# Substitutions in a nanobody designed against GTP cyclohydrolase III

The target was GTP cyclohydrolase III from Nitrososphaerota, possibly a single domain of it.

Target sequence: MIQLTIIRIEGYGPWTLTLGYDREAQLQMLQARIYHDVQRLFHEKDCLVYFNRFDEYFAITNGVTVAQHAEIAHALAILYNDLKMSMAIGAGKTALEASMSAYNARKENRLADEKARIFGSAAASGETSAQIMHIDVDSSTKLTGRLSPYEVTALVMKLYGRLAEEFLKLDALTFFLGGDNFMVISNGVTGAQADEVIKKVTAGLDVKFNCGIGIGKNGRRAAEAATKALDTIRDMRDEGKIQTIYEIRC

Starting nanobody, numbered sequentially along the chain: QVQLVESGGGLVQAGGSLKVSCAASGRTDSIVAMAWFRQAPGKEREFVSGIIGDSFTLYADSVKGRFTISRDNTKNTVSLQMDSLKPEDTAVYYCAALVTDDDSDDYNSYKRYWGQGTQVTVSS

Computed backbone of the complex, before any changes:
Amino acid sequence: MIQLTIIRIEGYGPWTLTLGYDREAQLQMLQARIYHDVQRLFHEKDCLVYFNRFDEYFAITNGVTVAQHAEIAHALAILYNDLKMSMAIGAGKTALEASMSAYNARKENRLADEKARIFGSAAASGETSAQIMHIDVDSSTKLTGRLSPYEVTALVMKLYGRLAEEFLKLDALTFFLGGDNFMVISNGVTGAQADEVIKKVTAGLDVKFNCGIGIGKNGRRAAEAATKALDTIRDMRDEGKIQTIYEIRC
Amino acid sequence: QVQLVESGGGLVQAGGSLKVSCAASGRTDSIVAMAWFRQAPGKEREFVSGIIGDSFTLYADSVKGRFTISRDNTKNTVSLQMDSLKPEDTAVYYCAALVTDDDSDDYNSYKRYWGQGTQVTVSS
């Protein structure tokens, strides 16, 4: 069982129109500050947050209660005077199931906390785990030695689109981390299935991926495990063993 | 309505300590968070520290480890203990209260109330 929370800035589009014509730099700085604060507040409760759109974040919230979500909502309200936020909590066996549960709770107006605008319900205690894949382009691909900066960007955006599409068929949600790094919320996806996706996505391209799989009781621990798995892939190469996918449980 | 009254500001030497307090009155049972902001001359008002509910505390990076926010048992008074003060801490310190807006008709609106501020001056 994975629990996801979708954090949304209400009325973001209309609100940006109140900022005048010289708003672009202000909006970019504000968006970076919001993501920083959302990540920090959830990370203190052992969560991990992914940016999806300027007005929407996905958080892995295994073990976080409605009351703890309300604490975060109030913290964001004190930090951001002009912005109104909502949170939708969902759970499922896969990331897609959990995200759809959260989406439907908001759509159907199923409130868990009206004053903090929290929808859905926190999962009952029990067997919970988060599975994350951290995928990067292997250095042997030598992207920066062969392509200009924007040519690298175009290739990376193509790879992101292919990864997102193929992993969605497995009920997994893919997020772009910047550079050549991707994160997948991948509960229910096996290493063999991940290998098949990677092979399909890179077919016809001169690109090699590494995939570190992390499994933990919450988002923070799963992310630590995924990072350690990527580092282990690099250590194995230093010892002469080629490994592209590696899994760590914590 | 919520009214906020700050106290405890003053002049202190660098490295010294000072405590500012904020007393809330009026409809205080609707307060979900209380916070301190500060504004130095020529600068924008910036967040310093906050307390949400009974014990969830926040600190700006510039004050973490030096400042401690606390709330009394009535939850109507919030204090900021400021230790290891630096000249750059010189500012007017404002208390803020975040209140859920019972008069809003379409979503969880918050209202923010401000005190009049208290001057803190840290000399070299």

Every structure and every statement about binding here came from computational prediction, not from measurement.

## CDR3 beside the target's K115 and H74

Once T was changed to I at position 100, the predicted interaction with the target was strengthened. This CDR3 residue rested against the target's K115 both before and after. Isoleucine keeps threonine's branched shape but has no hydroxyl, which may suit the hydrocarbon stem of a lysine. Nearby contacts also shifted, including a new backbone hydrogen bond from the binder's Y107 to the target's K84, so the gain may not have been purely local. This variant became the incumbent, the design that later substitutions were built on and compared with.

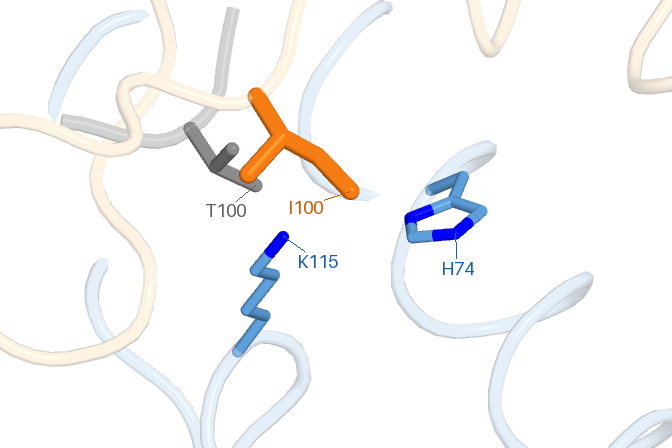
T to I at position 100 near target H74 and K115, with the old side chain gray, the new one orange and target residues blue. Here and below, any dashes link polar atoms that lie close in one sampled model; some don't hold up in repeat predictions, and the text doesn't count them.

Here was the call for Y to T at position 110: predicted binding was sharply down. The CDR3 tyrosine had lain against the target's H74 and A77 and hydrogen bonded to H74, whereas threonine made no stable contact. Both carry a hydroxyl, but threonine probably lacked the reach and the flat ring needed to cover this stretch of helix. Y110 stayed.

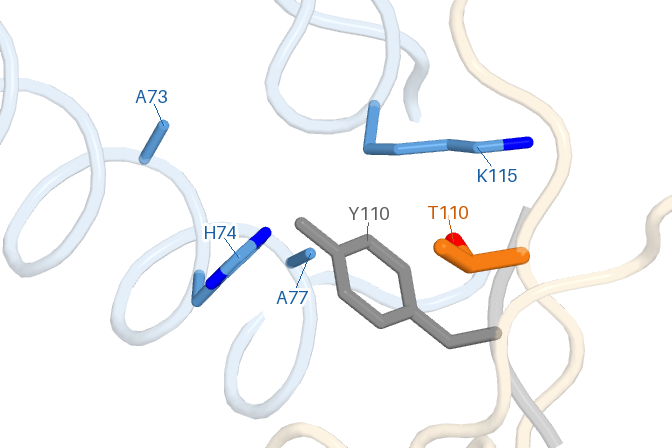
Y to T at position 110, with target A73, H74, A77 and K115.

## CDR2 against the target's helices

With F changed to W at position 56, the binder was predicted to outbind the incumbent. Phenylalanine at this CDR2 position already bridged two target helices, touching L41, E44 and K45 on one and E71 and I72 on the other. Tryptophan kept all of that, reached A75 and added a hydrogen bond to E44. Its larger ring and NH donor plausibly suited a patch that mixes hydrophobic surface with acidic side chains. W56 was carried forward.

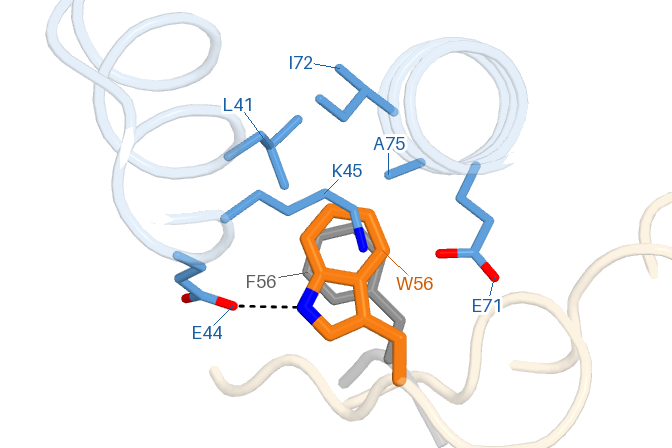
F to W at position 56, with target L41, E44, K45, E71, I72 and A75.

## CDR3 near the target's lysines

Once D was changed to E at position 102, the predicted interaction was preserved at about the incumbent's level. The CDR3 aspartate only grazed the target's K115, and glutamate did the same. The charge was unchanged and the extra length brought no closer contact, so D102 was retained.

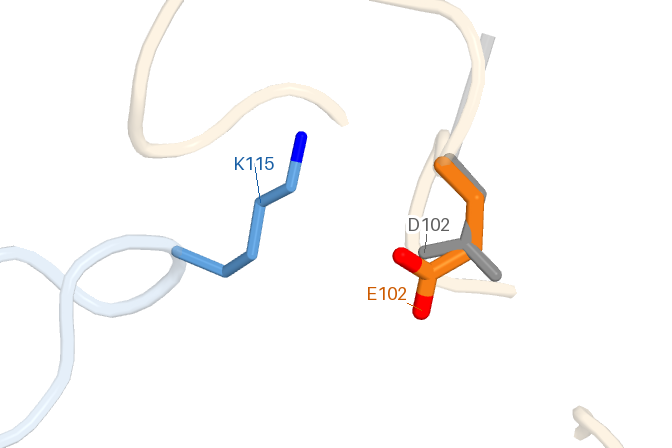
D to E at position 102, with target K115.

For N to D at position 108, the call on predicted binding was flat. This CDR3 asparagine had touched the target's K84 and R117, with hydrogen bonds involving K84 and the backbone of M85, K115 and A116. Aspartate exchanged that network for a salt bridge to K84, while the binder's D102 paired with the target's K115. The new charge pairs may have roughly offset the lost hydrogen bonds. The incumbent kept N108.

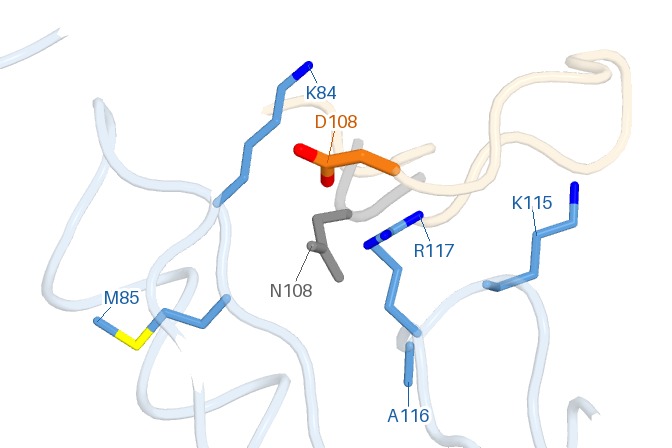
N to D at position 108, with target K84, M85, K115, A116 and R117.

## CDR2 and CDR3 along the helical face

With I changed to L at position 52, the binder was predicted to underperform the incumbent by a wide margin. Isoleucine in CDR2 had sat against the target's E71 and A75. Leucine kept A75 but traded E71 for H74, and the binder's W56 lost its packing against the target's E44. Since the two residues are isomers, shape was the likely problem: moving the branch farther from the backbone may have disturbed the loop's fit. I52 stayed.

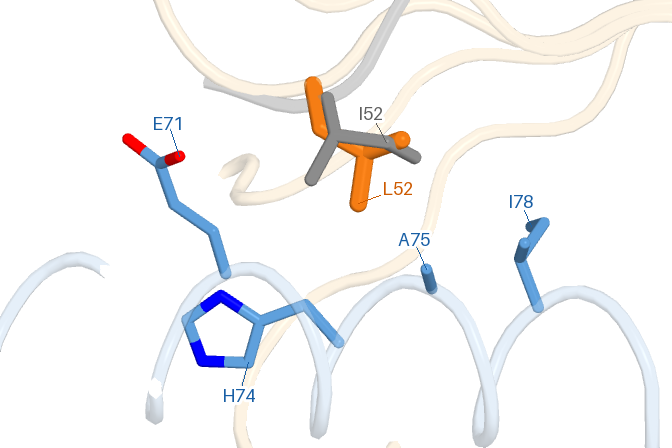
I to L at position 52, with target E71, H74, A75 and I78.

Once L was changed to I at position 58, the modelled interaction remained about as strong as the incumbent's. Both side chains met the target's L41, so this CDR2 position seemed to accept either branching pattern in a medium-sized hydrophobic residue. The substitution was not adopted.

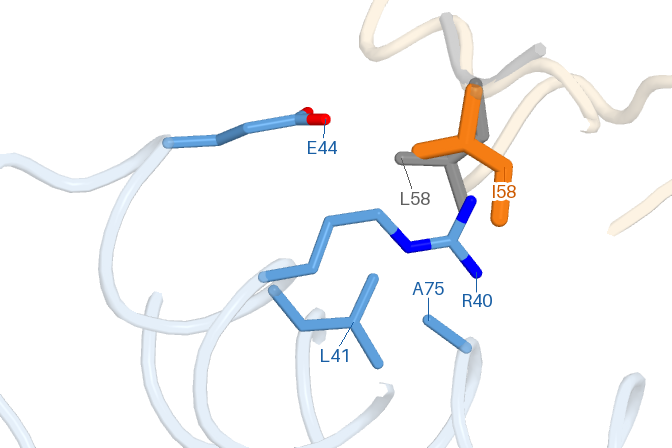
L to I at position 58, with target R40, L41, E44 and A75.

The call for L to Y at position 58 was a steep drop in predicted binding. Tyrosine touched more of the target than leucine had, keeping L41, adding R40 and L79, and hydrogen bonding to D37. Its neighbours lost contacts, however: binder F37 with target I78, binder W56 with target A75, and the backbone hydrogen bond from binder Y59 to target R40. The bulky ring probably made room for itself at the expense of the surrounding fit. L58 was kept.

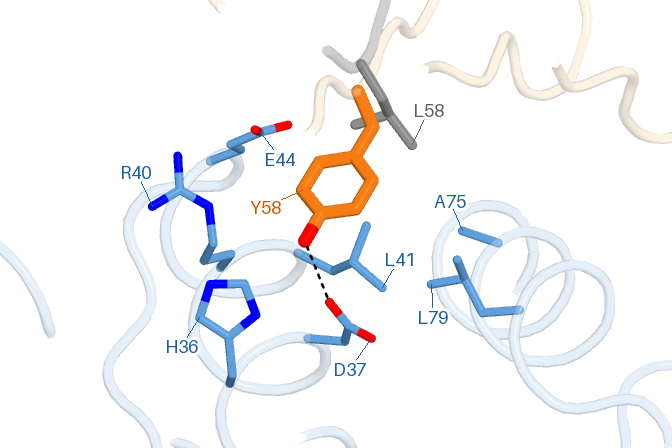
L to Y at position 58, with target H36, D37, R40, L41, E44, A75 and L79.

With L changed to W at position 98, the binder was expected to fall far short of the incumbent. This CDR3 leucine had nestled against the target's H74, A77 and I78. Tryptophan held only I78 of those and added a hydrogen bond to N81, while the binder's Y107 and N108 lost their backbone hydrogen bonds to the target's K84. Other binder residues gained contact with I78, which suggests that the oversized ring shifted how the nanobody sat on the helix. L98 remained.

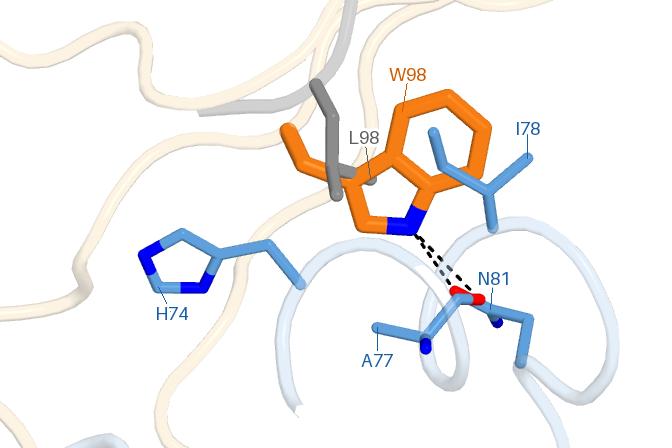
L to W at position 98, with target H74, A77, I78 and N81.

Once L was changed to D at position 58, the predicted interaction was severely undermined. The complex could not be modelled with confidence, so there were no new contacts to interpret. Leucine had offered a nonpolar partner to the target's L41, and a carboxylate in its place, near the target's E44, was presumably a poor chemical match. The variant was dropped.

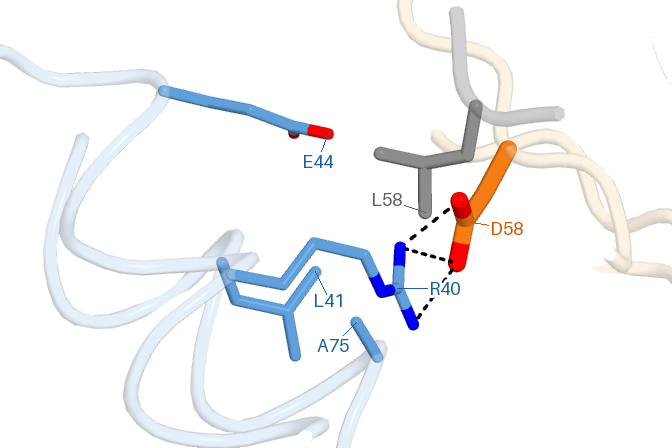
L to D at position 58, with target R40, L41, E44 and A75.

Here was the call for Y to E at position 59: predicted binding was essentially level. This CDR2 residue made a backbone hydrogen bond to the target's R40 with either side chain. Glutamate formed no salt bridge with that arginine, so the side chain seemed to matter little. Y59 stayed.

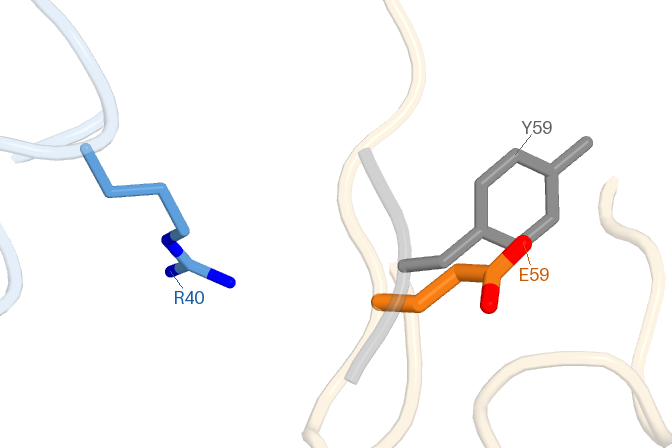
Y to E at position 59, with target R40.

With I changed to S at position 52, the binder was predicted to do much worse than the incumbent. No reliable binding arrangement emerged. A small polar serine probably could not replace isoleucine's packing against the target's E71 and A75, though that inference rests on the old contacts alone. The incumbent was unchanged.

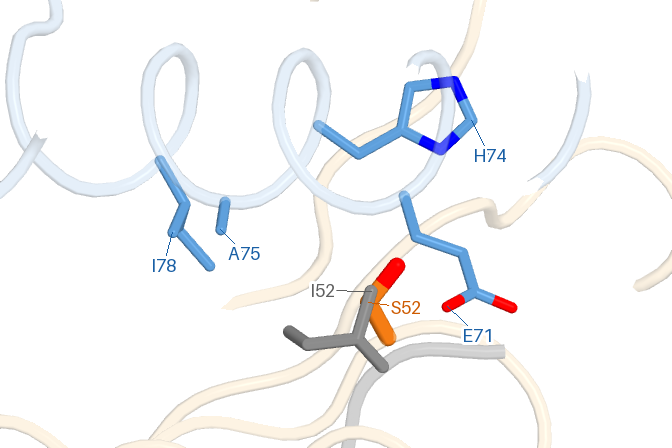
I to S at position 52, with target E71, H74, A75 and I78.

Once I was changed to V at position 52, the predicted interaction was largely preserved. Valine touched the target's E71 and A75, just as isoleucine did. Both branch at the beta carbon, unlike leucine and serine, so the position appeared to need that hydrophobic shape more than a particular length. With no gain, I52 was retained.

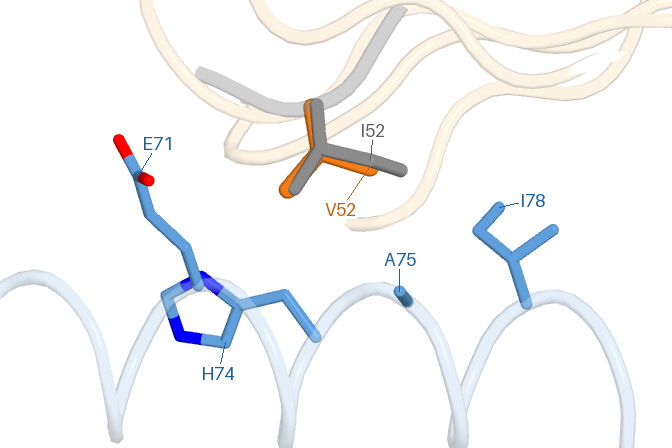
I to V at position 52, with target E71, H74, A75 and I78.

## CDR3 at the target's R117 and CDR1 at its I78

For Y to P at position 107, the call was that predicted binding went up. The CDR3 tyrosine had touched the target's L111, E114 and R117 and made a backbone hydrogen bond to K84. Proline kept only R117, and other backbone hydrogen bonds from the loop disappeared too. Meanwhile, binder D102 gained a salt bridge to target K115, binder Y110 a hydrogen bond to target H74, and binder R112 contact with target N81.

Each of those gains had also appeared in variants that did not improve, so the contacts did not fully explain the result. Proline may have helped by restricting the loop to a favorable shape. This variant became the incumbent.

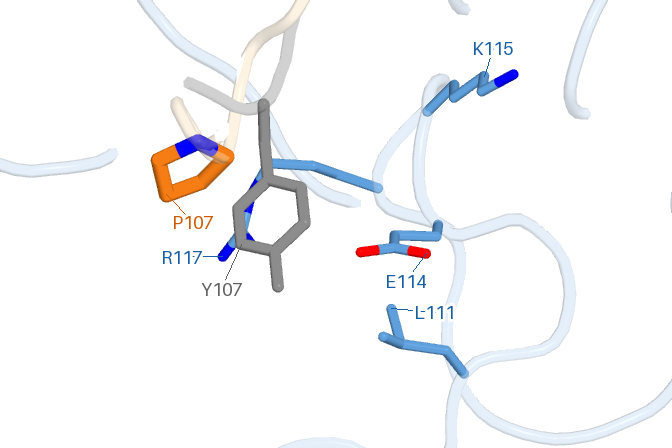
Y to P at position 107, with target L111, E114, K115 and R117.

With A changed to N at position 35, the binder was predicted to underperform the incumbent badly. Both residues at this CDR1 position touched the target's I78, so the contacts alone did not account for the drop. A larger, polar amide may have been hard to accommodate against a hydrophobic side chain that offers no hydrogen bonding partner. A35 stayed.

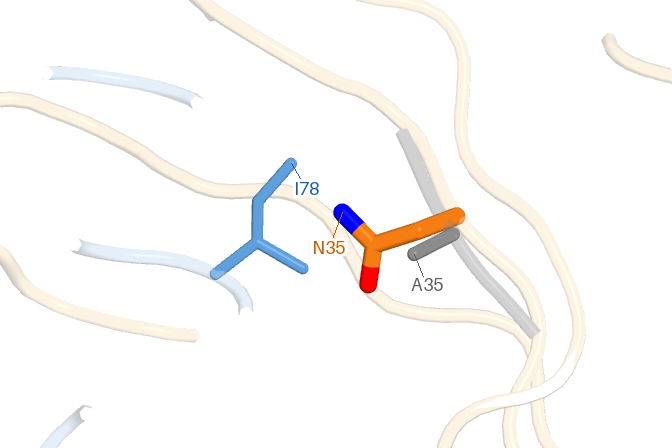
A to N at position 35, with target I78.

## CDR2 around the target's L41

Once W was changed to L at position 56, the predicted interaction was weakened. Leucine touched only the target's E71, giving up L41, E44, K45, I72 and A75 along with the hydrogen bond to E44. Together with the earlier phenylalanine comparison, this suggested that a broad aromatic ring was needed to span the two helices. W56 was kept.

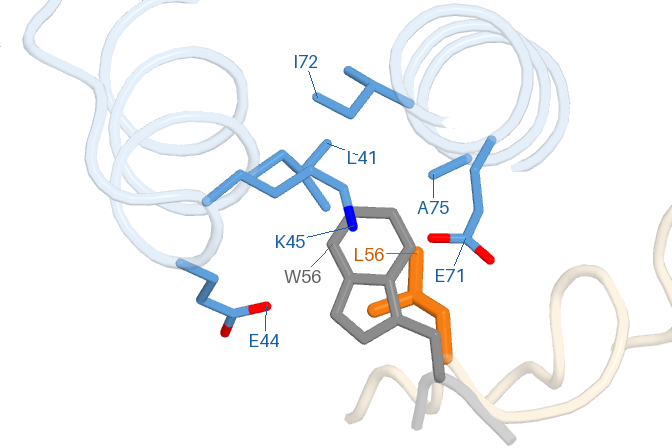
W to L at position 56, with target L41, E44, K45, E71, I72 and A75.

The call for L to I at position 58, now in the design carrying P107, was that predicted binding was flat. Isoleucine again took over leucine's contact with the target's L41. The binder's P107 lost touch with the target's R117 at no evident cost. The incumbent kept L58.

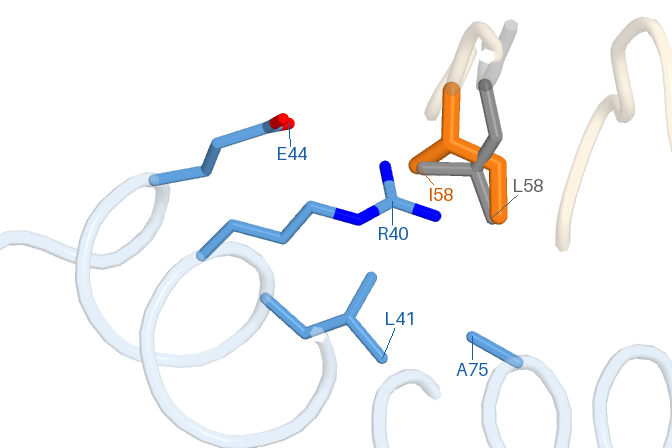
L to I at position 58 in the P107 design, with target R40, L41, E44 and A75.

## What this target wants from a binder

The best design combined T to I at position 100, F to W at position 56 and Y to P at position 107. It was predicted to bind far better than the starting nanobody, and its interface was modelled with confidence.

Final sequence: QVQLVESGGGLVQAGGSLKVSCAASGRTDSIVAMAWFRQAPGKEREFVSGIIGDSWTLYADSVKGRFTISRDNTKNTVSLQMDSLKPEDTAVYYCAALVIDDDSDDPNSYKRYWGQGTQVTVSS

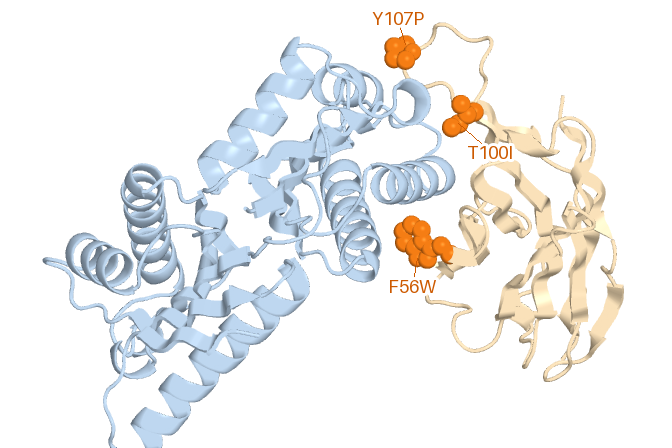
The whole final complex, with the target pale blue, the binder pale orange and the side chains that differ from the start as orange spheres.

The predictions favored close, mostly hydrophobic coverage of the target's helix from E71 to L79 and of the adjacent patch around L41 and E44. In the binder's CDR2, that meant a large aromatic at 56, best of all tryptophan with its hydrogen bond to E44. It also meant a beta-branched hydrophobic residue at 52 and leucine or isoleucine at 58. Along the target's H74, A77 and I78, they favored a small alanine at binder position 35, leucine at 98 and tyrosine at 110. The binder's F37, F47 and R112 also contacted this helix but were never varied.

Toward the target's K115 and R117, the predictions preferred isoleucine at binder position 100 and proline at 107. Acidic substitutions at 59, 102 and 108 were tolerated but brought no predicted gain.

They disfavored polar replacements at binder positions 35, 52 and 58, large rings at 58 and 98, leucine at 52, and loss of the ring at 56 or 110. Extra contacts from one side chain did not ensure better predicted binding, especially when its neighbours lost theirs.